# Nanobody substitutions against a GIY-YIG domain-containing protein

The site on this GIY-YIG domain-containing protein, from Bacteria candidate phyla, posed a problem of mixed chemistry. A helix carrying a glutamate between two histidines lay beside a partly hydrophobic loop and a strand bearing a lysine. A binder had to cover nonpolar surface while accommodating opposite charges and polar backbone groups.

Target sequence: MPSNTTSRVFFYIYILRSLTDGKNYIGYTNNLKRRIKEHEHGLSFSTKFRLPFKLIYFEGCLSEQDAKRREQYLKTTQGRRFTGLRLLEYQRQSAFGTGS

Starting nanobody (VHH): QVQLVESGGGSVQPGESLRLSCQASGRSIRSFVMAWYRQAPGKQRELVARIYIGGSAKYGDSAWGRFTISRDNTRNTVYLQMTSLNVEDTAVYYCNGQKSIIIFGEEEKQYWGRGTQVTVSS

In silico complex, binder last:
Amino acid sequence: MPSNTTSRVFFYIYILRSLTDGKNYIGYTNNLKRRIKEHEHGLSFSTKFRLPFKLIYFEGCLSEQDAKRREQYLKTTQGRRFTGLRLLEYQRQSAFGTGS
Amino acid sequence: QVQLVESGGGSVQPGESLRLSCQASGRSIRSFVMAWYRQAPGKQRELVARIYIGGSAKYGDSAWGRFTISRDNTRNTVYLQMTSLNVEDTAVYYCNGQKSIIIFGEEEKQYWGRGTQVTVSS
């Protein structure tokens, strides 16, 4: 646990893939573990009816404003293209899974 | 890991009611999305009802207005109350569960029970 005055928290931008509808949810938080638990327990209106999800990506930075900007970008058409290329091998491996 | 065992199936006449139970063991179901599916001979398995962690539910077309899914996390059990049964409800009913969020390399896995037969004879 950091205890000095320069302790900074990372702001995380994360992507959940719904296993119900196959679409992504994008969010940001300064406490990824807590936020994931909130989604898990259905405490987020945006995701509670699309459960279950898989956490497929996250990134971090030290500025909330940069995280907000990044979240907005990832929701655009260009951001979706970035995500597709960033996760290219993961998605290929998932496509080769059993019983698809 | 998680084992699901269904009970409460049987033979009934049209118009009667049955309550199915699904007992989970191995892990608590409080972090699971739980569901009932059914499969009649020669048909595809279809969703009957799904219950989310917060207790809200989604119903398949065949169950609308007649069936109620519920969960009791302290007993680690999911229920399907079926009323106004008709011949078309004859099927094997399966309990299903999946973790609400999959993280940190956790295996993407659904758990299925062995099924319980429901027969509605005219």

Nothing was measured: all structures and effects on binding came from a structure prediction model. Numbering is sequential along each chain, without an antibody scheme, and residues belong to the nanobody unless marked as the target's. Each candidate was built on and compared with the working design, the best so far.

## 1. Y52H/I101V

Per the model, binding moved upward after Y52H/I101V. In CDR2, Y52 had rested on the target's L51, whereas histidine only grazed its K48, F49 and L51. In CDR3, valine kept the isoleucine's contacts with the target's helix (I36, H39, E40) but gave up L51 and F53. Smaller side chains may have seated more easily, though the thinner contacts did not explain the gain. Both substitutions were carried forward.

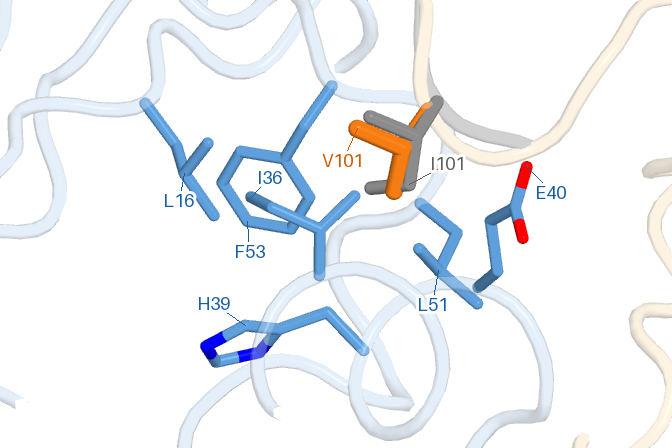
I101V near the target's I36, H39 and E40, with the old side chain gray, the new orange and target residues blue. Each close-up shows one of several predicted models, with close polar atoms joined by dashes; the discussion ignores those that don't recur across predictions.

## 2. S100L/I102E

With the working design as the baseline, S100L/I102E sharply lowered predicted affinity, and no reliable pose emerged. In CDR3, S100 had hydrogen-bonded to the backbone of the target's E40 and lain against L51. The backbones of S100 and I102 had also paired with the target's strand at F53 and L55. Leucine lacks serine's hydroxyl and glutamate replaced a nonpolar contact, so either could have disturbed this pairing.

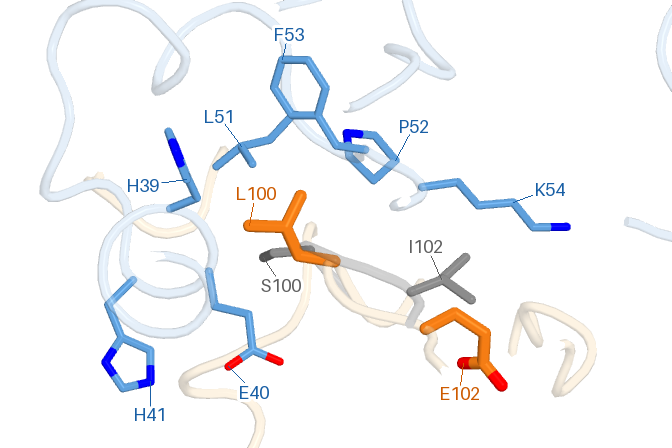
S100L/I102E overlaid on the earlier pose, near the target's E40, F53 and K54.

## 3. I53P/S100D/I102V/I103E

The I53P/S100D/I102V/I103E variant showed greatly reduced binding in the model and could not be placed with confidence. I53 had touched the target's H41 and G42, I102 its K54, and I103 its L55. Aspartate near the target's E40 and glutamate against a leucine were both plausible liabilities, but the four substitutions could not be separated.

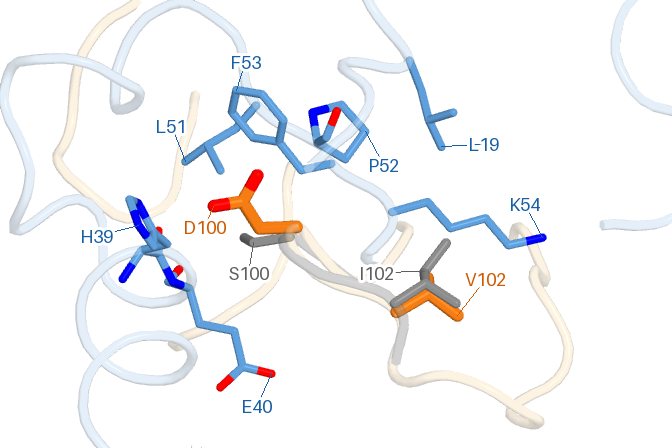
S100D and I102V overlaid on the earlier pose, near the target's E40, F53 and K54.

## 4. R30K/S100T

The predicted effect of R30K/S100T on target engagement was a steep loss, with no dependable pose. R30, in CDR1, had only brushed the target's H41, and lysine preserved its charge. Suspicion therefore fell on threonine, whose extra methyl group may not have fitted between the target's E40 and L51.

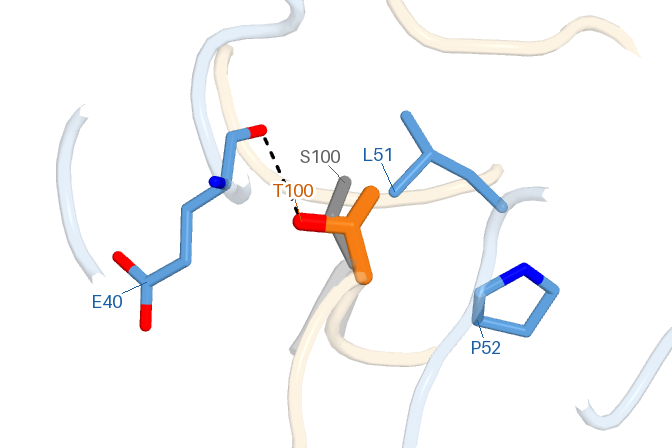
S100T beside the target's E40, L51 and P52.

## 5. R30T/H52M/S56F/S100N

For the R30T/H52M/S56F/S100N variant, computed affinity declined severely and the pose became uncertain. R30 and H52 had made only light contacts, and S56 in CDR2 had met the target's F49. Asparagine can donate a hydrogen bond but reaches farther than serine, so it may have missed the target's E40 backbone. The other substitutions could also have contributed.

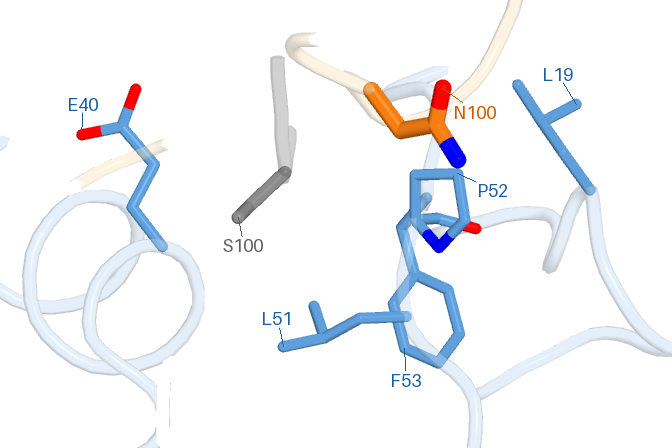
S100N overlaid on the earlier pose, near the target's E40, L51 and F53.

## 6. E108I

Per the model, E108I cut affinity heavily, leaving no trustworthy pose. E108, in CDR3, had formed a salt bridge with the target's K54 and touched its L19. Isoleucine could offer nonpolar contact but no charge, so this single substitution suggested that the ion pair mattered.

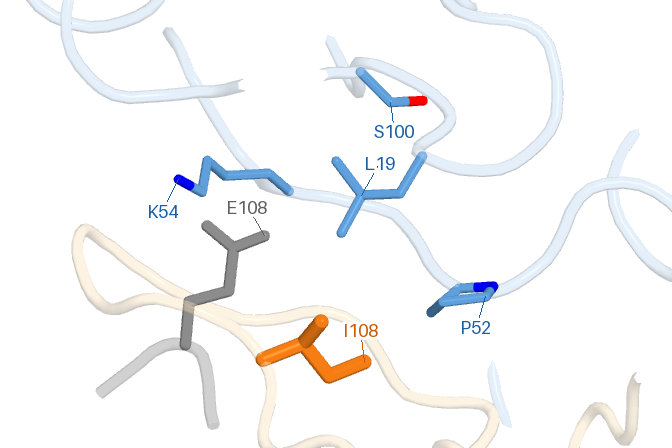
E108I near the target's L19, P52 and K54.

## 7. H52Y/G54N

Modelled binding moved downward after H52Y/G54N, and the placement was unreliable. H52 and G54 had both skimmed the target's loop around K48. Each replacement added bulk, and asparagine also removed glycine's backbone freedom, which may have crowded or reshaped CDR2.

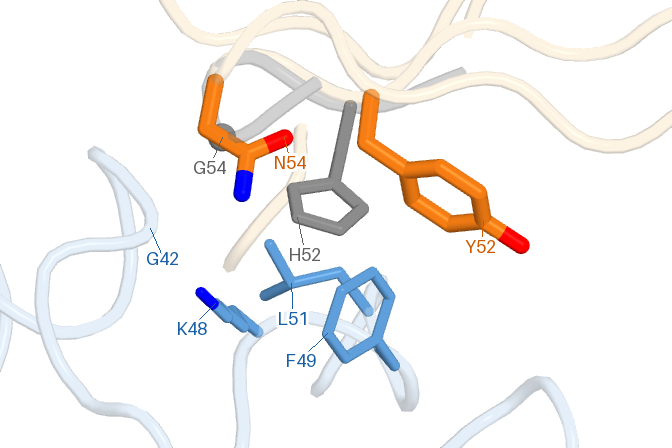
H52Y/G54N beside the target's K48, F49 and L51.

## 8. R30S/G54H/S100V/V101L

Against the working design, R30S/G54H/S100V/V101L lowered predicted affinity drastically, with no credible pose. R30 and G54 had been marginal contacts, while S100 and V101 had sat against the target's helix. Valine removed the hydroxyl at 100 and leucine enlarged its neighbour, possibly pushing CDR3 off the target's E40.

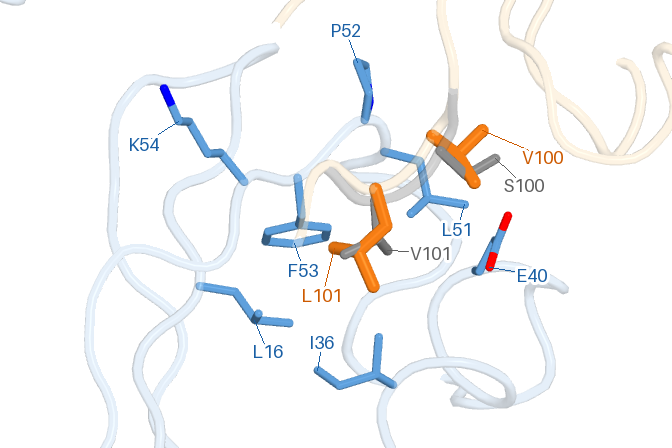
S100V and V101L near the target's I36, E40, L51 and F53.

## 9. Q110R

The Q110R variant showed reduced binding in the model. Neither glutamine nor arginine at this CDR3 position touched the target consistently, so contacts offered no explanation.

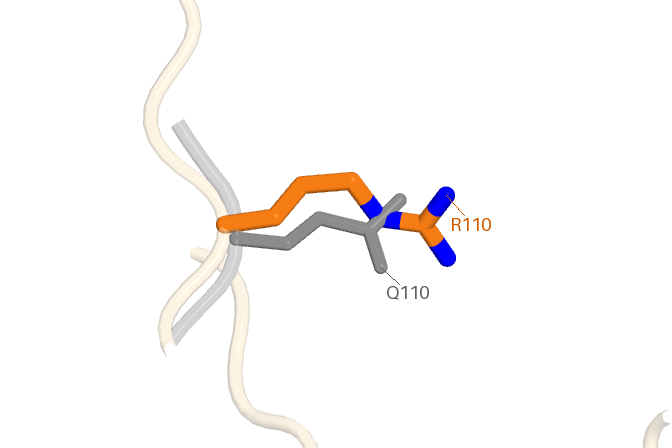
Q110R, with no target residue close enough to be drawn.

## 10. R50A

R50A had a strongly negative predicted effect on target engagement, and no firm pose remained. The nanobody's R50, in CDR2, had made no lasting contact with the target. Its long side chain may have supported the binding loops, a role that interface contacts would not reveal.

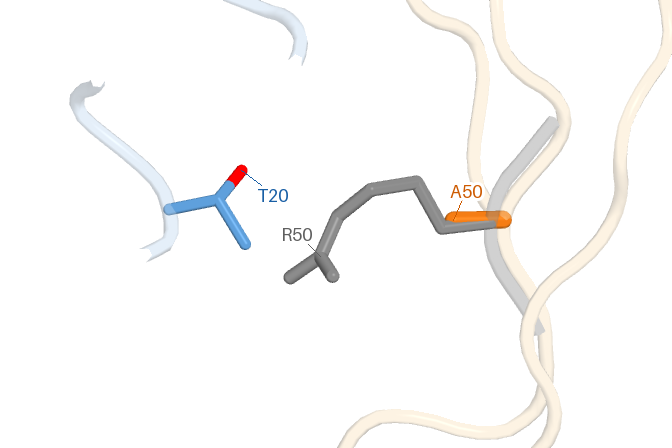
R50A overlaid on the earlier pose, with the target's T20.

## 11. R30S/I53P/S56W/Q110R

For the R30S/I53P/S56W/Q110R variant, predicted affinity improved greatly. Where I53 had met the target's H41 and G42, proline lay against E40, H41 and L51, bridging helix and loop. Tryptophan offered the target's F49 a broad aromatic face in place of serine. The nanobody's R50 gained a hydrogen bond to the backbone of the target's L51, and H52 settled onto F49.

S30 still only brushed the target's H41, and R110 stayed out of contact. A better seated CDR2 was thus the likeliest explanation, although no substitution could be credited alone. All four were carried forward, including Q110R, which had been unfavorable by itself.

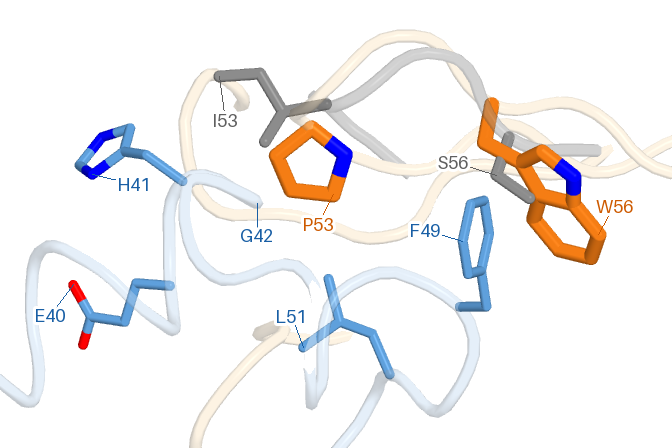
I53P and S56W against the target's E40, H41, F49 and L51.

## 12. V33F/K99E/V101I/I102L

Per the model, V33F/K99E/V101I/I102L weakened affinity severely and left the pose unresolved. V33, in CDR1, had nestled against the target's L51 and P52, where phenylalanine may have been too large. K99E turned a salt bridge with the target's E40 into a potential repulsion. The milder changes at 101 and 102 affected contacts with the target's helix and strand.

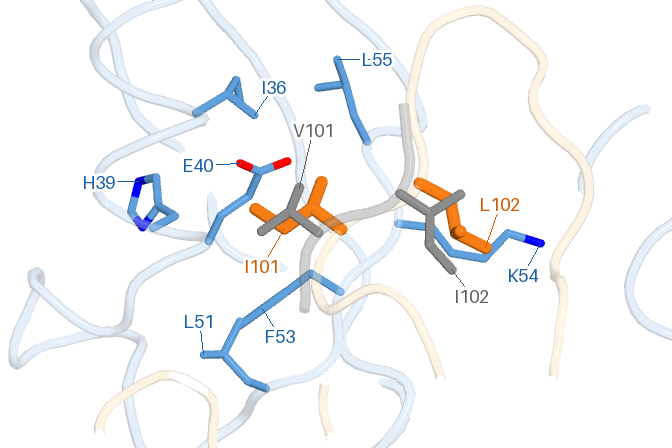
V101I and I102L near the target's H39, E40, F53 and K54.

## 13. S31D

Computed binding moved neither clearly up nor down after S31D. Serine in CDR1 had touched the target's H41. Aspartate touched both H41 and E40 but brought like charges together, and P53 lost its contact with the target's E40. These effects may have cancelled, and S31 was retained.

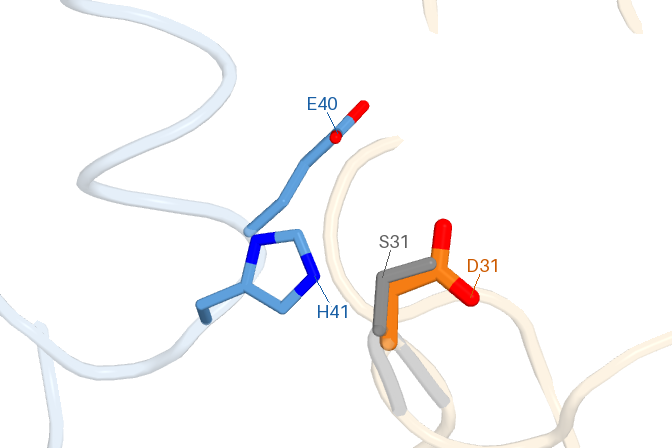
S31D beside the target's E40 and H41.

## 14. S30K/S100F

Relative to the working design, S30K/S100F greatly lowered predicted affinity, with no convincing pose. S30 had been peripheral, and earlier designs had accommodated arginine there. The likelier cause was phenylalanine, which put a large ring where serine had hydrogen-bonded to the target's E40 backbone.

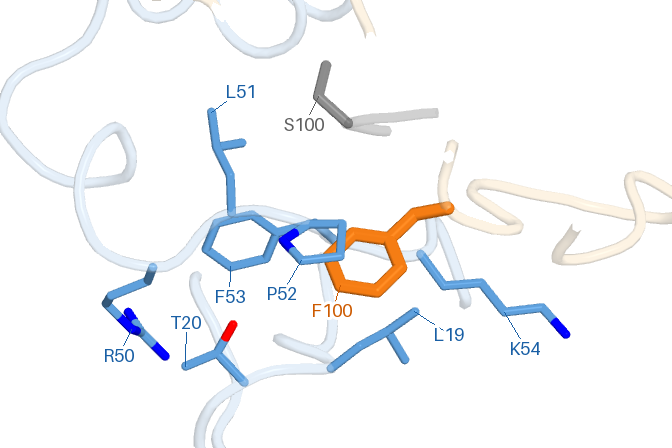
S100F overlaid on the earlier pose, near the target's L51, P52 and F53.

## 15. K99H

The K99H variant showed improved binding in the model. Lysine in CDR3 had formed a salt bridge with the target's E40, whereas histidine merely grazed its P52. The contacts did not account for the gain, though an exposed ion pair can contribute little once its partners pay to shed water. K99H was carried forward.

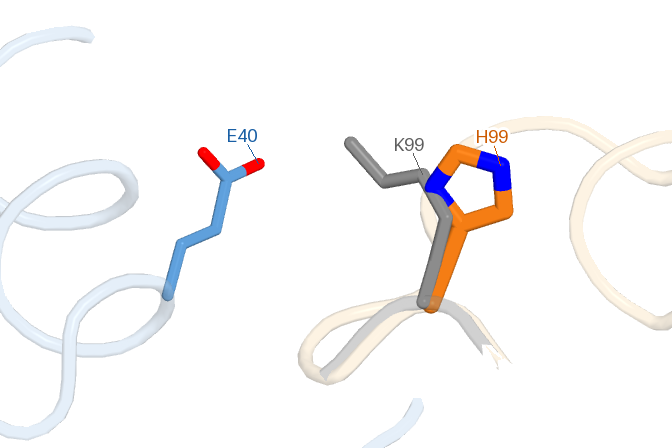
K99H near the target's E40.

## 16. H52V/P53Q/Q98L/S100N

The predicted effect of H52V/P53Q/Q98L/S100N on engagement was a large reduction, without a secure pose. H52 had by now been hydrogen-bonding to the backbone of the target's K48, which a valine side chain cannot do. The candidate also gave up proline's fit between helix and loop and serine's fit at 100, while Q98 had only skimmed the target's L19 and P52. Several losses may have added up.

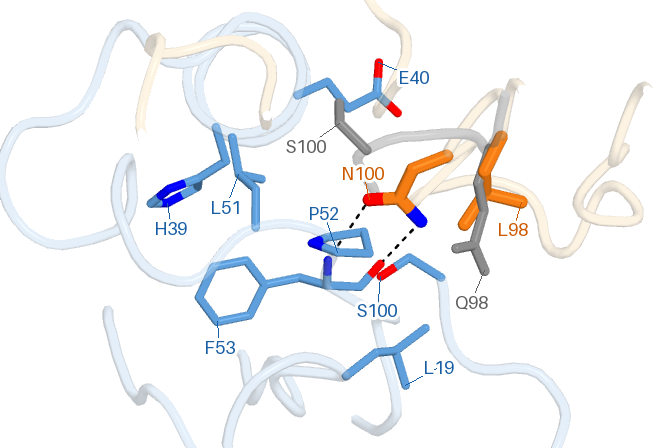
Q98L and S100N near the target's L19, E40, P52 and F53.

## 17. E108N/R110G

For the E108N/R110G variant, modelled affinity declined. Asparagine lost the salt bridge to the target's K54 and made no stable contact, while position 110 remained off the interface. Contact with the target's E40 passed from P53 to H99. As with E108I, the result suggested a need for negative charge at 108, although glycine may have contributed.

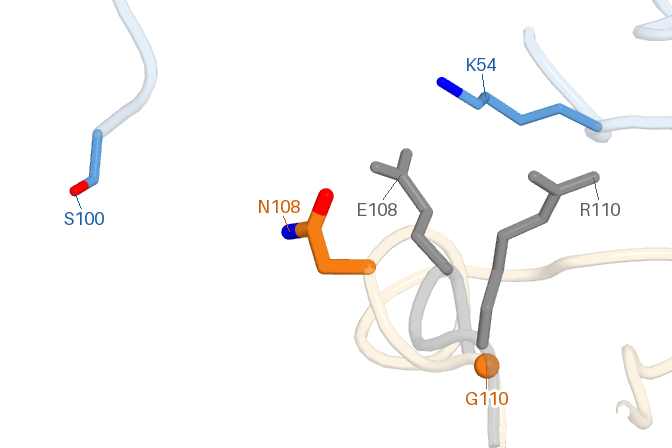
E108N/R110G with the target's K54.

## 18. H52Y/W56S

Per the model, H52Y/W56S lowered affinity. Tyrosine kept contact with the target's L51 but lost histidine's contact with F49 and its hydrogen bond to the K48 backbone. Serine hardly reached the target's F49. Together these reversions appeared to loosen CDR2's hold on that loop.

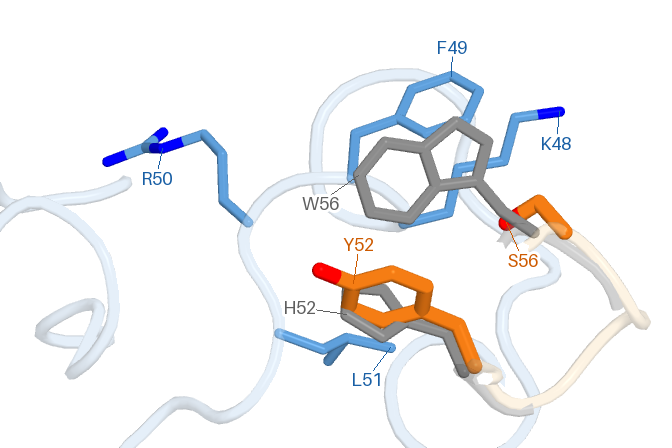
H52Y/W56S beside the target's K48, F49 and L51.

## What the predictions favor at this site

The best design was candidate 15, carrying R30S/Y52H/I53P/S56W/K99H/I101V/Q110R. It had a confidently modelled interface and far stronger predicted binding than the starting nanobody.

Final sequence: QVQLVESGGGSVQPGESLRLSCQASGRSISSFVMAWYRQAPGKQRELVARIHPGGWAKYGDSAWGRFTISRDNTRNTVYLQMTSLNVEDTAVYYCNGQHSVIIFGEEEKRYWGRGTQVTVSS

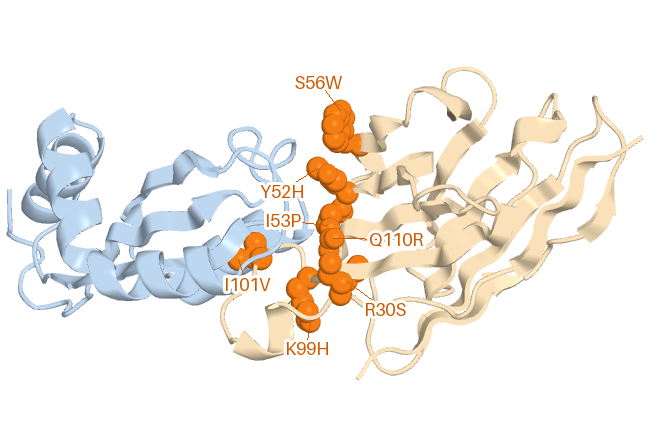
The final complex, with the target pale blue, the nanobody pale orange and side chains that differ from the start as orange spheres.

In CDR3, the predictions favored serine at 100, donating a hydrogen bond to the target's E40 backbone, and compact valine at 101 against the helix. Nonpolar I102 and I103 lay along the target's strand, with the backbones of 100 and 102 pairing to it. Glutamate at 108 was preferred opposite the target's K54, whereas histidine at 99 did better than a lysine paired with the target's E40.

In CDR2, they favored arginine at 50 and histidine at 52 for hydrogen bonds to the target's loop backbone, proline at 53 between helix and loop, and tryptophan at 56 on the target's F49. Support for H52, P53 and W56 came from combined substitutions. In CDR1, small S31 and V33 completed the contacts.

The changes to avoid, on these predictions, were truncating R50, removing the charge at 108 and enlarging S100. The serine was never replaced alone, but every candidate without it fared far worse.